# Designing a minibinder for a HigA2-like protein

The target is a HigA2-like helix-turn-helix domain-containing protein from Pseudomonadaceae.

Target sequence: MGMIEASSGNLYADLGHTDADTMQAKAQTVVAIHQAIEDQQLSLDSAARLTGISRDELLAILSGQFRDHTLSALGRMQMEIHQCTKK

Starting binder sequence: SKELEKLLKKLRKEAEKADKKGELISREFLREMAKEIIEAAKNSEEDKKRFKEFSIELAKSIKNRELKQQLIFFFIAVQMMLANH

Backbone model:
């Protein structure tokens, strides 16, 4: 959380999100997923395959539609992407 | 809409300026920008789609890793608010 948390506080709270702390944590995980896909130079199709979800579902998550996903599910997706080339 | 495009142009200029300096954008700027973009786009599915497309394009263009992450976090926050309208 340091890179975002240190400078701006909780933007989700500022905008009136009811579960701001939870939504911030989920959003930070999704930012990490964005970065992992880019670092590994994965196509969207490859990233979806690695995480076990459809391409459309992954695109929705990456664009902010992840309220119905748990923090732990999003964290597992991040881990699955990180594990594909380093293990 | 013309209102949305004006706001997006302002955001792009600020982001490009910050990227050249290796700095982050101020929280106050992003907070006000988020409110204005939400208000401009909340009633138009075309504007919501335009913002989503802009978000992807801008994030890809940013070289500074920390700034890129700040912008992605910002875009997610705004897109979630727009999805509730």
């Amino acid at each position: 959380m340091g890179m975002i948390e240190a400078s701006s506080g909780n933007l989700y709270a500022d905008l009136g999100h009811t579960d701001a702390d939870t939504m911030q944590a989920k959003a930070q995980t999704v930012v990490a997923i964005h970065q992992a896909i880019e670092d590994q130079q994965l196509s969207l199709d490859s990233a979806a395959r690695l995480t076990g979800i459809s391409r459309d579902e992954l695109l929705a998550i990456l664009s902010g539609q992840f309220r119905d996903h748990t923090l732990s599910a999003l964290g597992r997706m991040q881990m699955e992407i990180h594990q594909c080339t380093k293990k | 809409s013309k209102e949305l495009e004006k706001l997006l142009k302002k955001l792009r200029k600020e982001a490009e300026k910050a990227d050249k300096k290796g700095e982050l954008i101020s929280r106050e700027f992003l907070r006000e920008m988020a409110k204005e973009i939400i208000e401009a786009a909340k009633n138009s599915e075309e504007d919501k789609k335009r913002f989503k497309e802009f978000s992807i394009e801008l994030a890809k263009s940013i070289k500074n890793r920390e700034l890129k992450q700040q912008l992605i976090f910002f875009f997610i926050a705004v897109q979630m608010m727009l999805a509730n309208h």

All structures and effects on binding described here come from computer predictions, not laboratory measurements.

## The binder's two contact helices

Problem, round 1: Met80, on the binder's helix 4, lies against the target's Tyr12, His17, Met23, Gly64 and Phe66. What does Met80→Phe do?

Solution: It scores far above the starting binder and becomes the working design. Phe80 keeps the target's Tyr12, His17 and Met23, and exchanges Gly64 and Phe66 for Arg67. Nearby, the binder's Phe73 trades target Gln28 for Val31, and its Ile76 reaches target Ala27. A broad, rigid ring probably fills this partly aromatic site better than a flexible methionine.

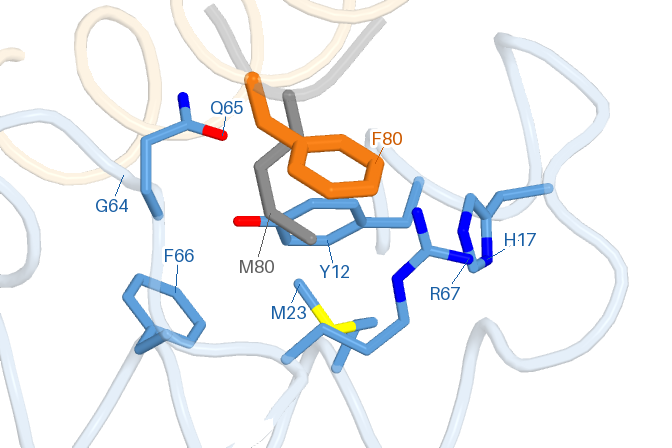
Met80→Phe near target Tyr12, His17, Met23 and Arg67, with the old side chain gray, the new one orange and target residues blue. Dashes in these pictures mark polar contacts in a single prediction; the description keeps to bonds found in a majority of the models.

Problem, round 2: The binder's Ala34, on helix 2, touches target Leu11 and Leu15, while its Phe74, on helix 4, touches Leu11. How do Ala34→Leu and Phe74→Ala fare together?

Solution: The pair scores far below the working design and is dropped. Leu34 keeps target Leu11 but loses Leu15, and Ala74 hardly reaches Leu11. Crowding at position 34, a gap at position 74 or both could be responsible.

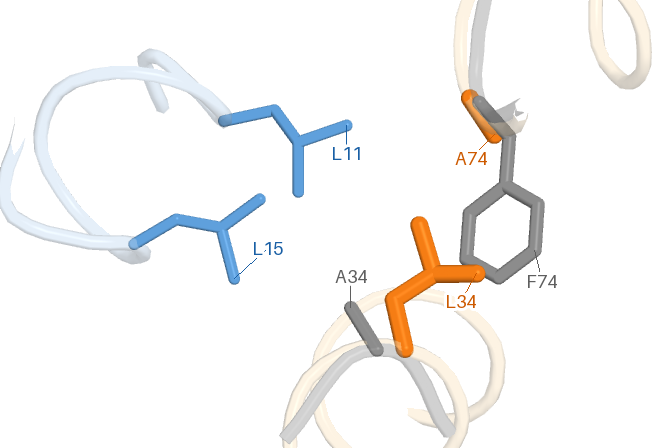
Ala34→Leu and Phe74→Ala beside target Leu11 and Leu15.

Problem, round 3: Lys35, on the binder's helix 2, only grazes target Asp14 and Leu15. What follows from Lys35→Arg?

Solution: Predicted binding is essentially unchanged, so lysine stays. Arg35 forms a hydrogen bond to the backbone of target Asp14, but such a bond at the edge of an interface may be worth little more than the bonds to water it replaces.

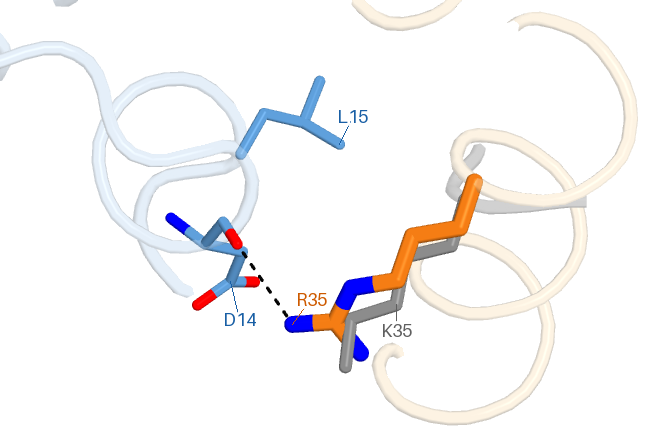
Lys35→Arg beside target Asp14 and Leu15.

Problem, round 4: The binder's Arg31, on helix 2, rests against target Asp14, and its Gln79, on helix 4, brushes target Ser63 and Gln65. What is the effect of Arg31→Lys with Gln79→Asn?

Solution: Together they are predicted to impair binding, and neither is kept. Both new residues meet the same partners as before, and the binder's Ile76 even gains target Ser63. The contacts do not explain the decline, and this round cannot assign it to either mutation.

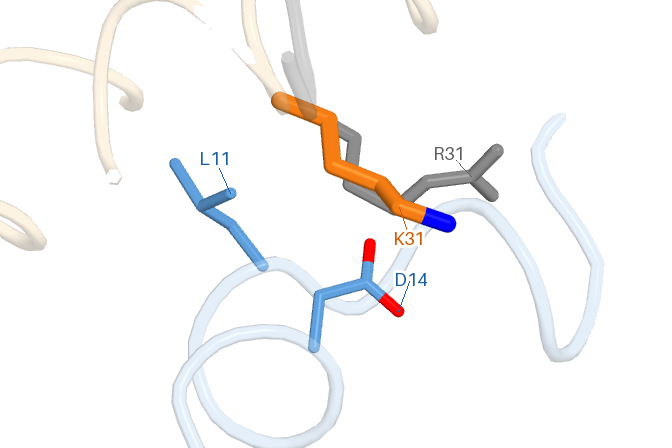
Arg31→Lys, one of the two mutations, beside target Leu11 and Asp14.

## The middle of helix 4

Problem, round 5: The binder's Ile76 sits against a nonpolar patch made of target Ala27, Val30 and Phe66. How does its isomer do, in Ile76→Leu?

Solution: Leucine scores above isoleucine and joins the working design. It keeps those partners and adds target Gly64, while the binder's Arg27 picks up target Gly9. Leucine branches farther from the backbone, which may fit this patch more closely, and it generally suits helices better.

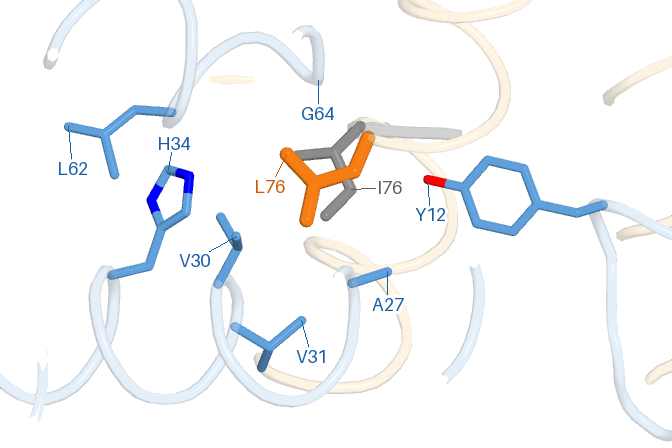
Ile76→Leu near target Ala27, Val30 and Gly64.

Problem, round 6: One helical turn away, the binder's Ile72 contacts target Val31 and His34. What happens with Ile72→Asn?

Solution: The mutation is predicted to impair binding severely, so isoleucine remains. Asn72 touches only target Val31, and the binder's Phe73 loses target Tyr12. A short polar amide is probably a poor cover for the valine and the histidine ring, and asparagine also tends to weaken helices.

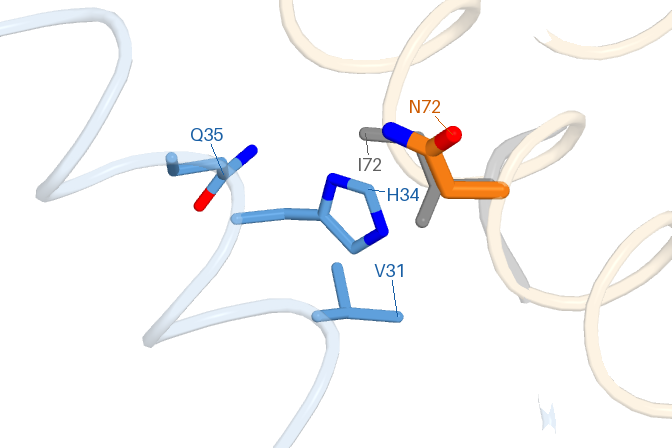
Ile72→Asn beside target Val31, His34 and Gln35.

Problem, round 7: The binder's Leu76 meets target Ala27, Val30, Gly64 and Phe66. Where does Leu76→Phe leave the design?

Solution: It scores far below the working design, which keeps leucine. The ring adds target Val31, Leu62 and Ser63 but loses Ala27, and the binder's Phe73 loses target Val31. Phenylalanine is likely too bulky here and disturbs its neighbor. Touching more residues does not guarantee a better fit.

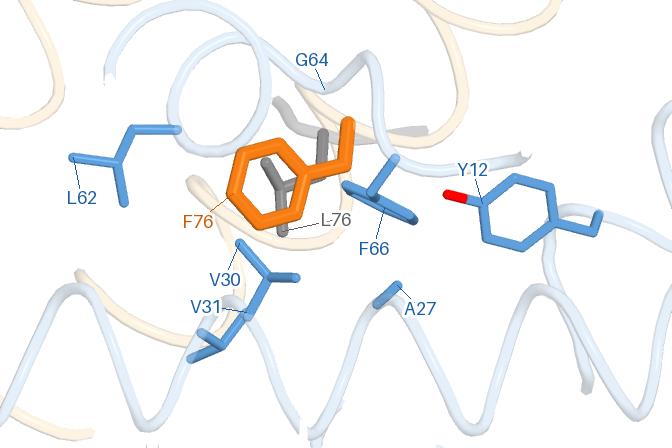
Leu76→Phe among target Val30, Val31, Leu62, Gly64 and Phe66.

Problem, round 8: The methyl group of the binder's Ala77 lies against target Leu11 and Tyr12. What does removing it with Ala77→Gly do?

Solution: Glycine is predicted to impair binding and is discarded. It scarcely reaches either residue. The binder's Ala34 also loses target Leu11 and Leu15, and its Phe73 loses target Tyr12. The methyl probably fills a small space that holds this region together, and glycine may loosen the helix as well.

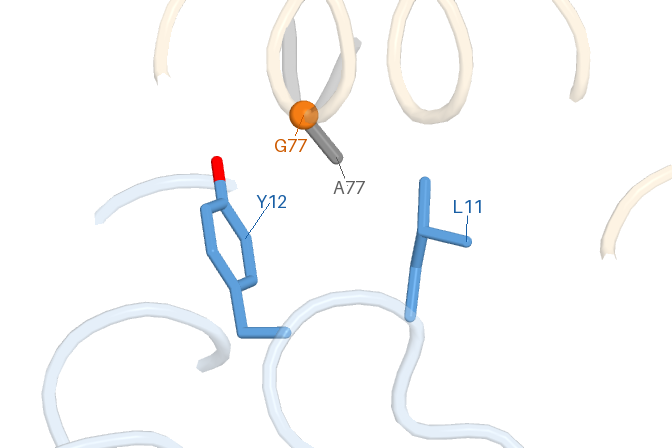
Ala77→Gly beside target Leu11 and Tyr12.

## The borders of the interface

Problem, round 9: The binder's Arg27, on helix 2, touches Gly9 in a loop near the target's N-terminus. Its Met81, on helix 4, touches target Leu15. How do Arg27→Tyr and Met81→Phe perform together?

Solution: They are predicted to improve binding, and both enter the working design. Tyr27 lies along target Ser7, Gly9 and Leu11, with hydrogen bonds to Asp14 and to the backbone of Asn10 and Leu11. Phe81 keeps target Leu15 and adds Tyr12 and His17, although the binder's Phe74 loses target Leu11. Tyrosine may secure the loop while phenylalanine extends the aromatic cluster, but their contributions cannot be separated.

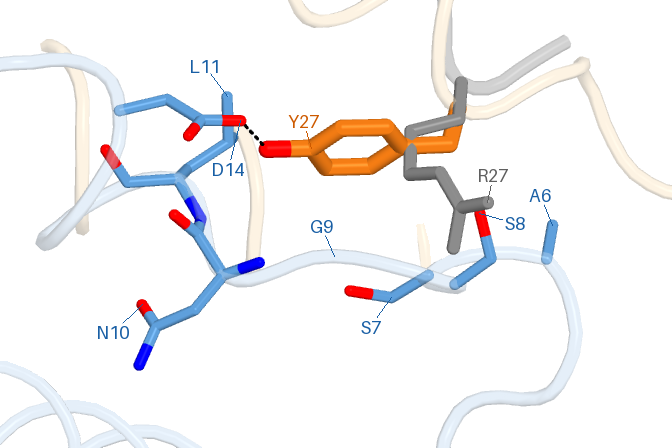
Arg27→Tyr, one of the two mutations, along target residues Ala6 to Leu11 and Asp14.

Problem, round 10: Lys52, on the binder's helix 3, makes only glancing contact with target Ser63. What comes of Lys52→Ser?

Solution: The variant scores level with the working design and is not adopted. Ser52 has no lasting contact with the target, which suggests that the lysine contributes little there.

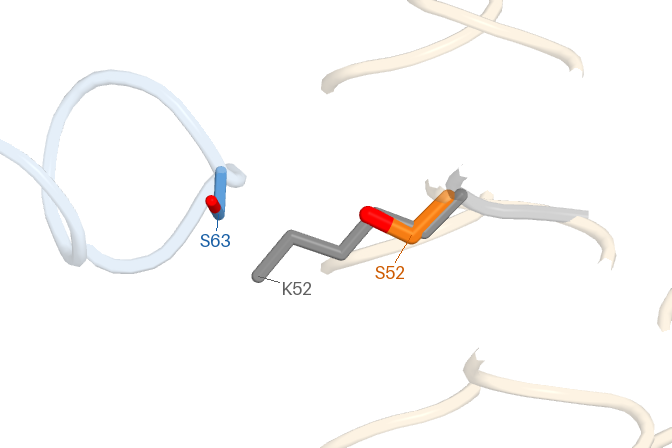
Lys52→Ser near target Ser63.

Problem, round 11: Asn84, at the end of the binder's helix 4, skims target Arg67. Does Asn84→Gln make a difference?

Solution: No real change in binding is predicted, and asparagine stays. The longer amide still only skims target Arg67, so this position seems peripheral.

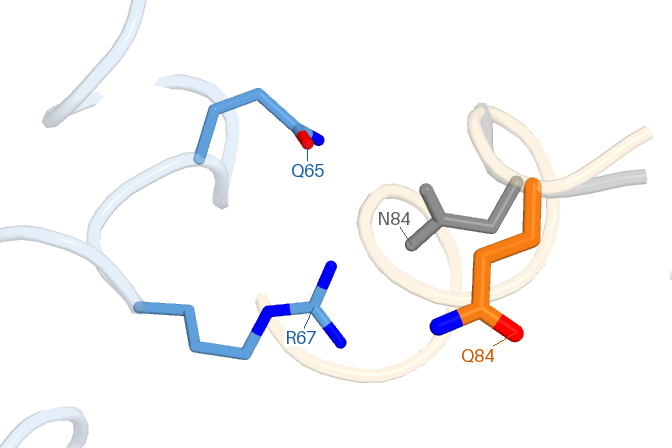
Asn84→Gln near target Gln65 and Arg67.

Problem, round 12: The binder's Gln69, early in helix 4, lies against target Val31 and Gln35. What does a positive charge do here, in Gln69→Lys?

Solution: The two versions score about alike, so glutamine is retained. Lys69 meets the same target residues. The carbon stem of either side chain can probably supply this contact, and the charge finds no acidic partner.

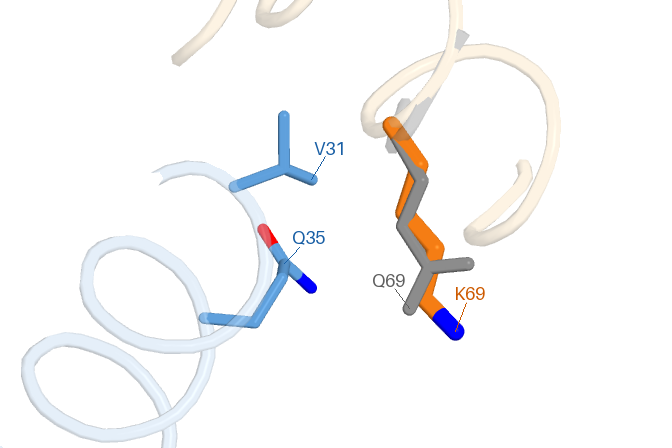
Gln69→Lys beside target Val31 and Gln35.

Problem, round 13: The binder's Gln79 now touches target Ser63 and has a backbone hydrogen bond with target Gln65. How does Gln79→Asn fare alone?

Solution: Predicted binding holds steady, and the working design stays as it is. Asn79 keeps the hydrogen bond but loses target Ser63, which the binder's Lys52 picks up. This tolerance points toward Arg31→Lys as the cause of the decline in round 4, though the surrounding design has changed since then.

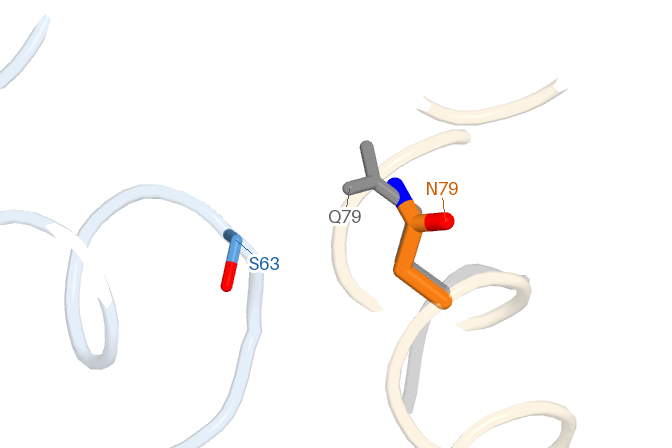
Gln79→Asn beside target Ser63.

## Facing the target's Leu15 and the surface around Gly64

Problem, round 14: In the working design, the binder's Ala34 rests on target Leu15. What is the result of Ala34→Tyr?

Solution: It scores far below the working design and is set aside. The binder settles in a different position, with Tyr34 making no consistent target contact. Its Tyr27 loses the hydrogen bond to target Asp14, its Ile38 loses target Leu15, and its Leu76 loses target Gly64. There seems to be too little room for a large side chain, which would also fit the result with leucine in round 2.

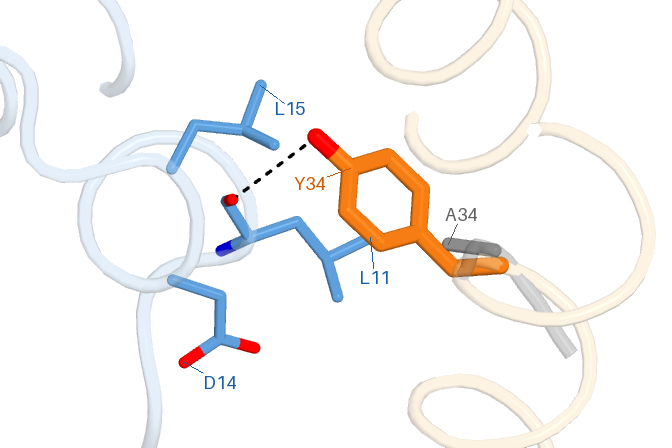
Ala34→Tyr near target Leu11, Asp14 and Leu15.

Problem, round 15: The binder's Gln79 contacts target Ser63 and Gln65, and its Asn84 lightly touches target Arg67. What happens when Gln79→Asn and Asn84→Gln are combined?

Solution: The combination scores on a par with the working design and is not carried forward. Asn79 again keeps its backbone hydrogen bond and loses target Ser63, while Gln84 stays marginal. Either amide appears adequate at both positions.

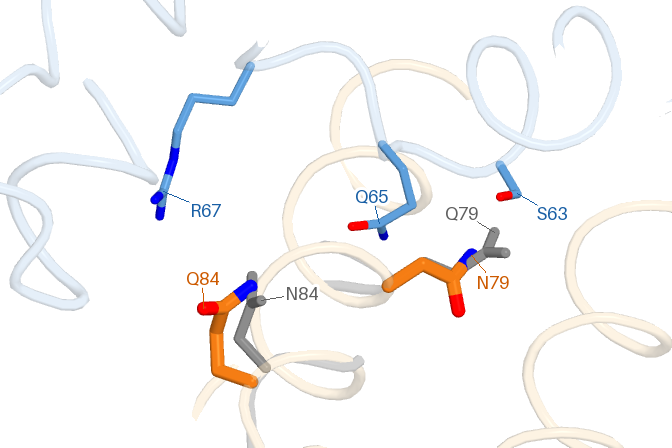
Gln79→Asn and Asn84→Gln near target Ser63, Gln65 and Arg67.

Problem, round 16: The binder's Leu76 lies against target Val30, Gly64 and Phe66. How does a polar residue of similar size compare, in Leu76→Gln?

Solution: Glutamine is predicted to impair binding, so leucine stays. Gln76 meets the same target residues. Elsewhere, the binder's Asn84 gains a hydrogen bond to target Arg67, and its Gln69 loses target Gln35. The likely cost is burying an amide against a nonpolar surface without a hydrogen-bond partner.

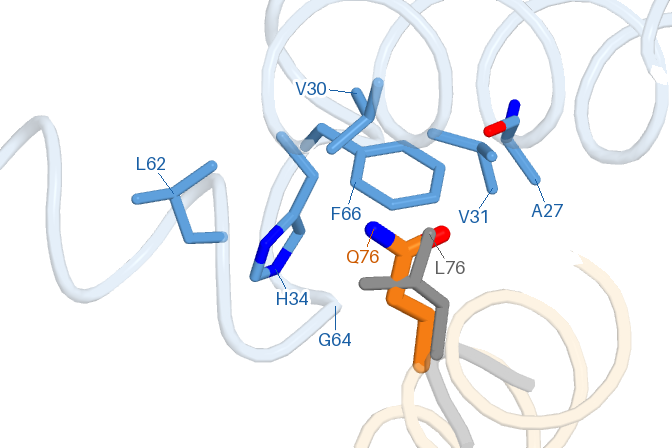
Leu76→Gln near target Val30, Gly64 and Phe66.

## What this target wants from a binder

The best design is the one from round 9, carrying Arg27→Tyr, Ile76→Leu, Met80→Phe and Met81→Phe. It scores far above the starting binder, and its interface is predicted with confidence.

Final binder sequence: SKELEKLLKKLRKEAEKADKKGELISYEFLREMAKEIIEAAKNSEEDKKRFKEFSIELAKSIKNRELKQQLIFFFLAVQFFLANH

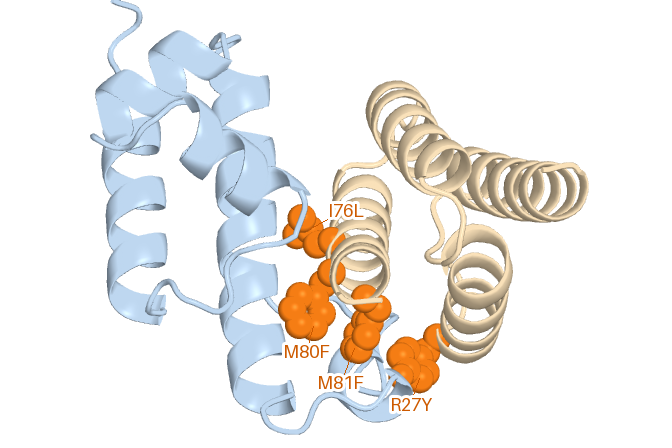
The final complex, with the target pale blue, the binder pale orange and side chains that differ from the start as orange spheres.

The predictions favor a nonpolar face on the binder's helix 4, with each side chain sized to its site. Ile72 covers target Val31 and His34, leucine is the best residue tried at position 76 against target Val30 and Phe66, and Ala77 fits against target Leu11 and Tyr12. Phe80 gives the largest predicted gain, beside target Tyr12, His17 and Met23. The binder's Phe73 also makes extensive contacts, and its Arg65 and Lys68 form salt bridges with target Asp39 and Glu38 respectively, but these positions are untested.

On the binder's helix 2, the predictions favor a small Ala34 against target Leu15 and, less certainly, arginine at position 31 beside target Asp14. Tyr27 along the target's N-terminal loop and Phe81 beside the aromatic cluster are favored as a pair.

The polar substitutions tried at binder positions 35, 52, 69, 79 and 84 make little predicted difference. The changes to avoid, according to the predictions, are polar amides at 72 or 76, bulky rings at 34 or 76, and glycine at 77.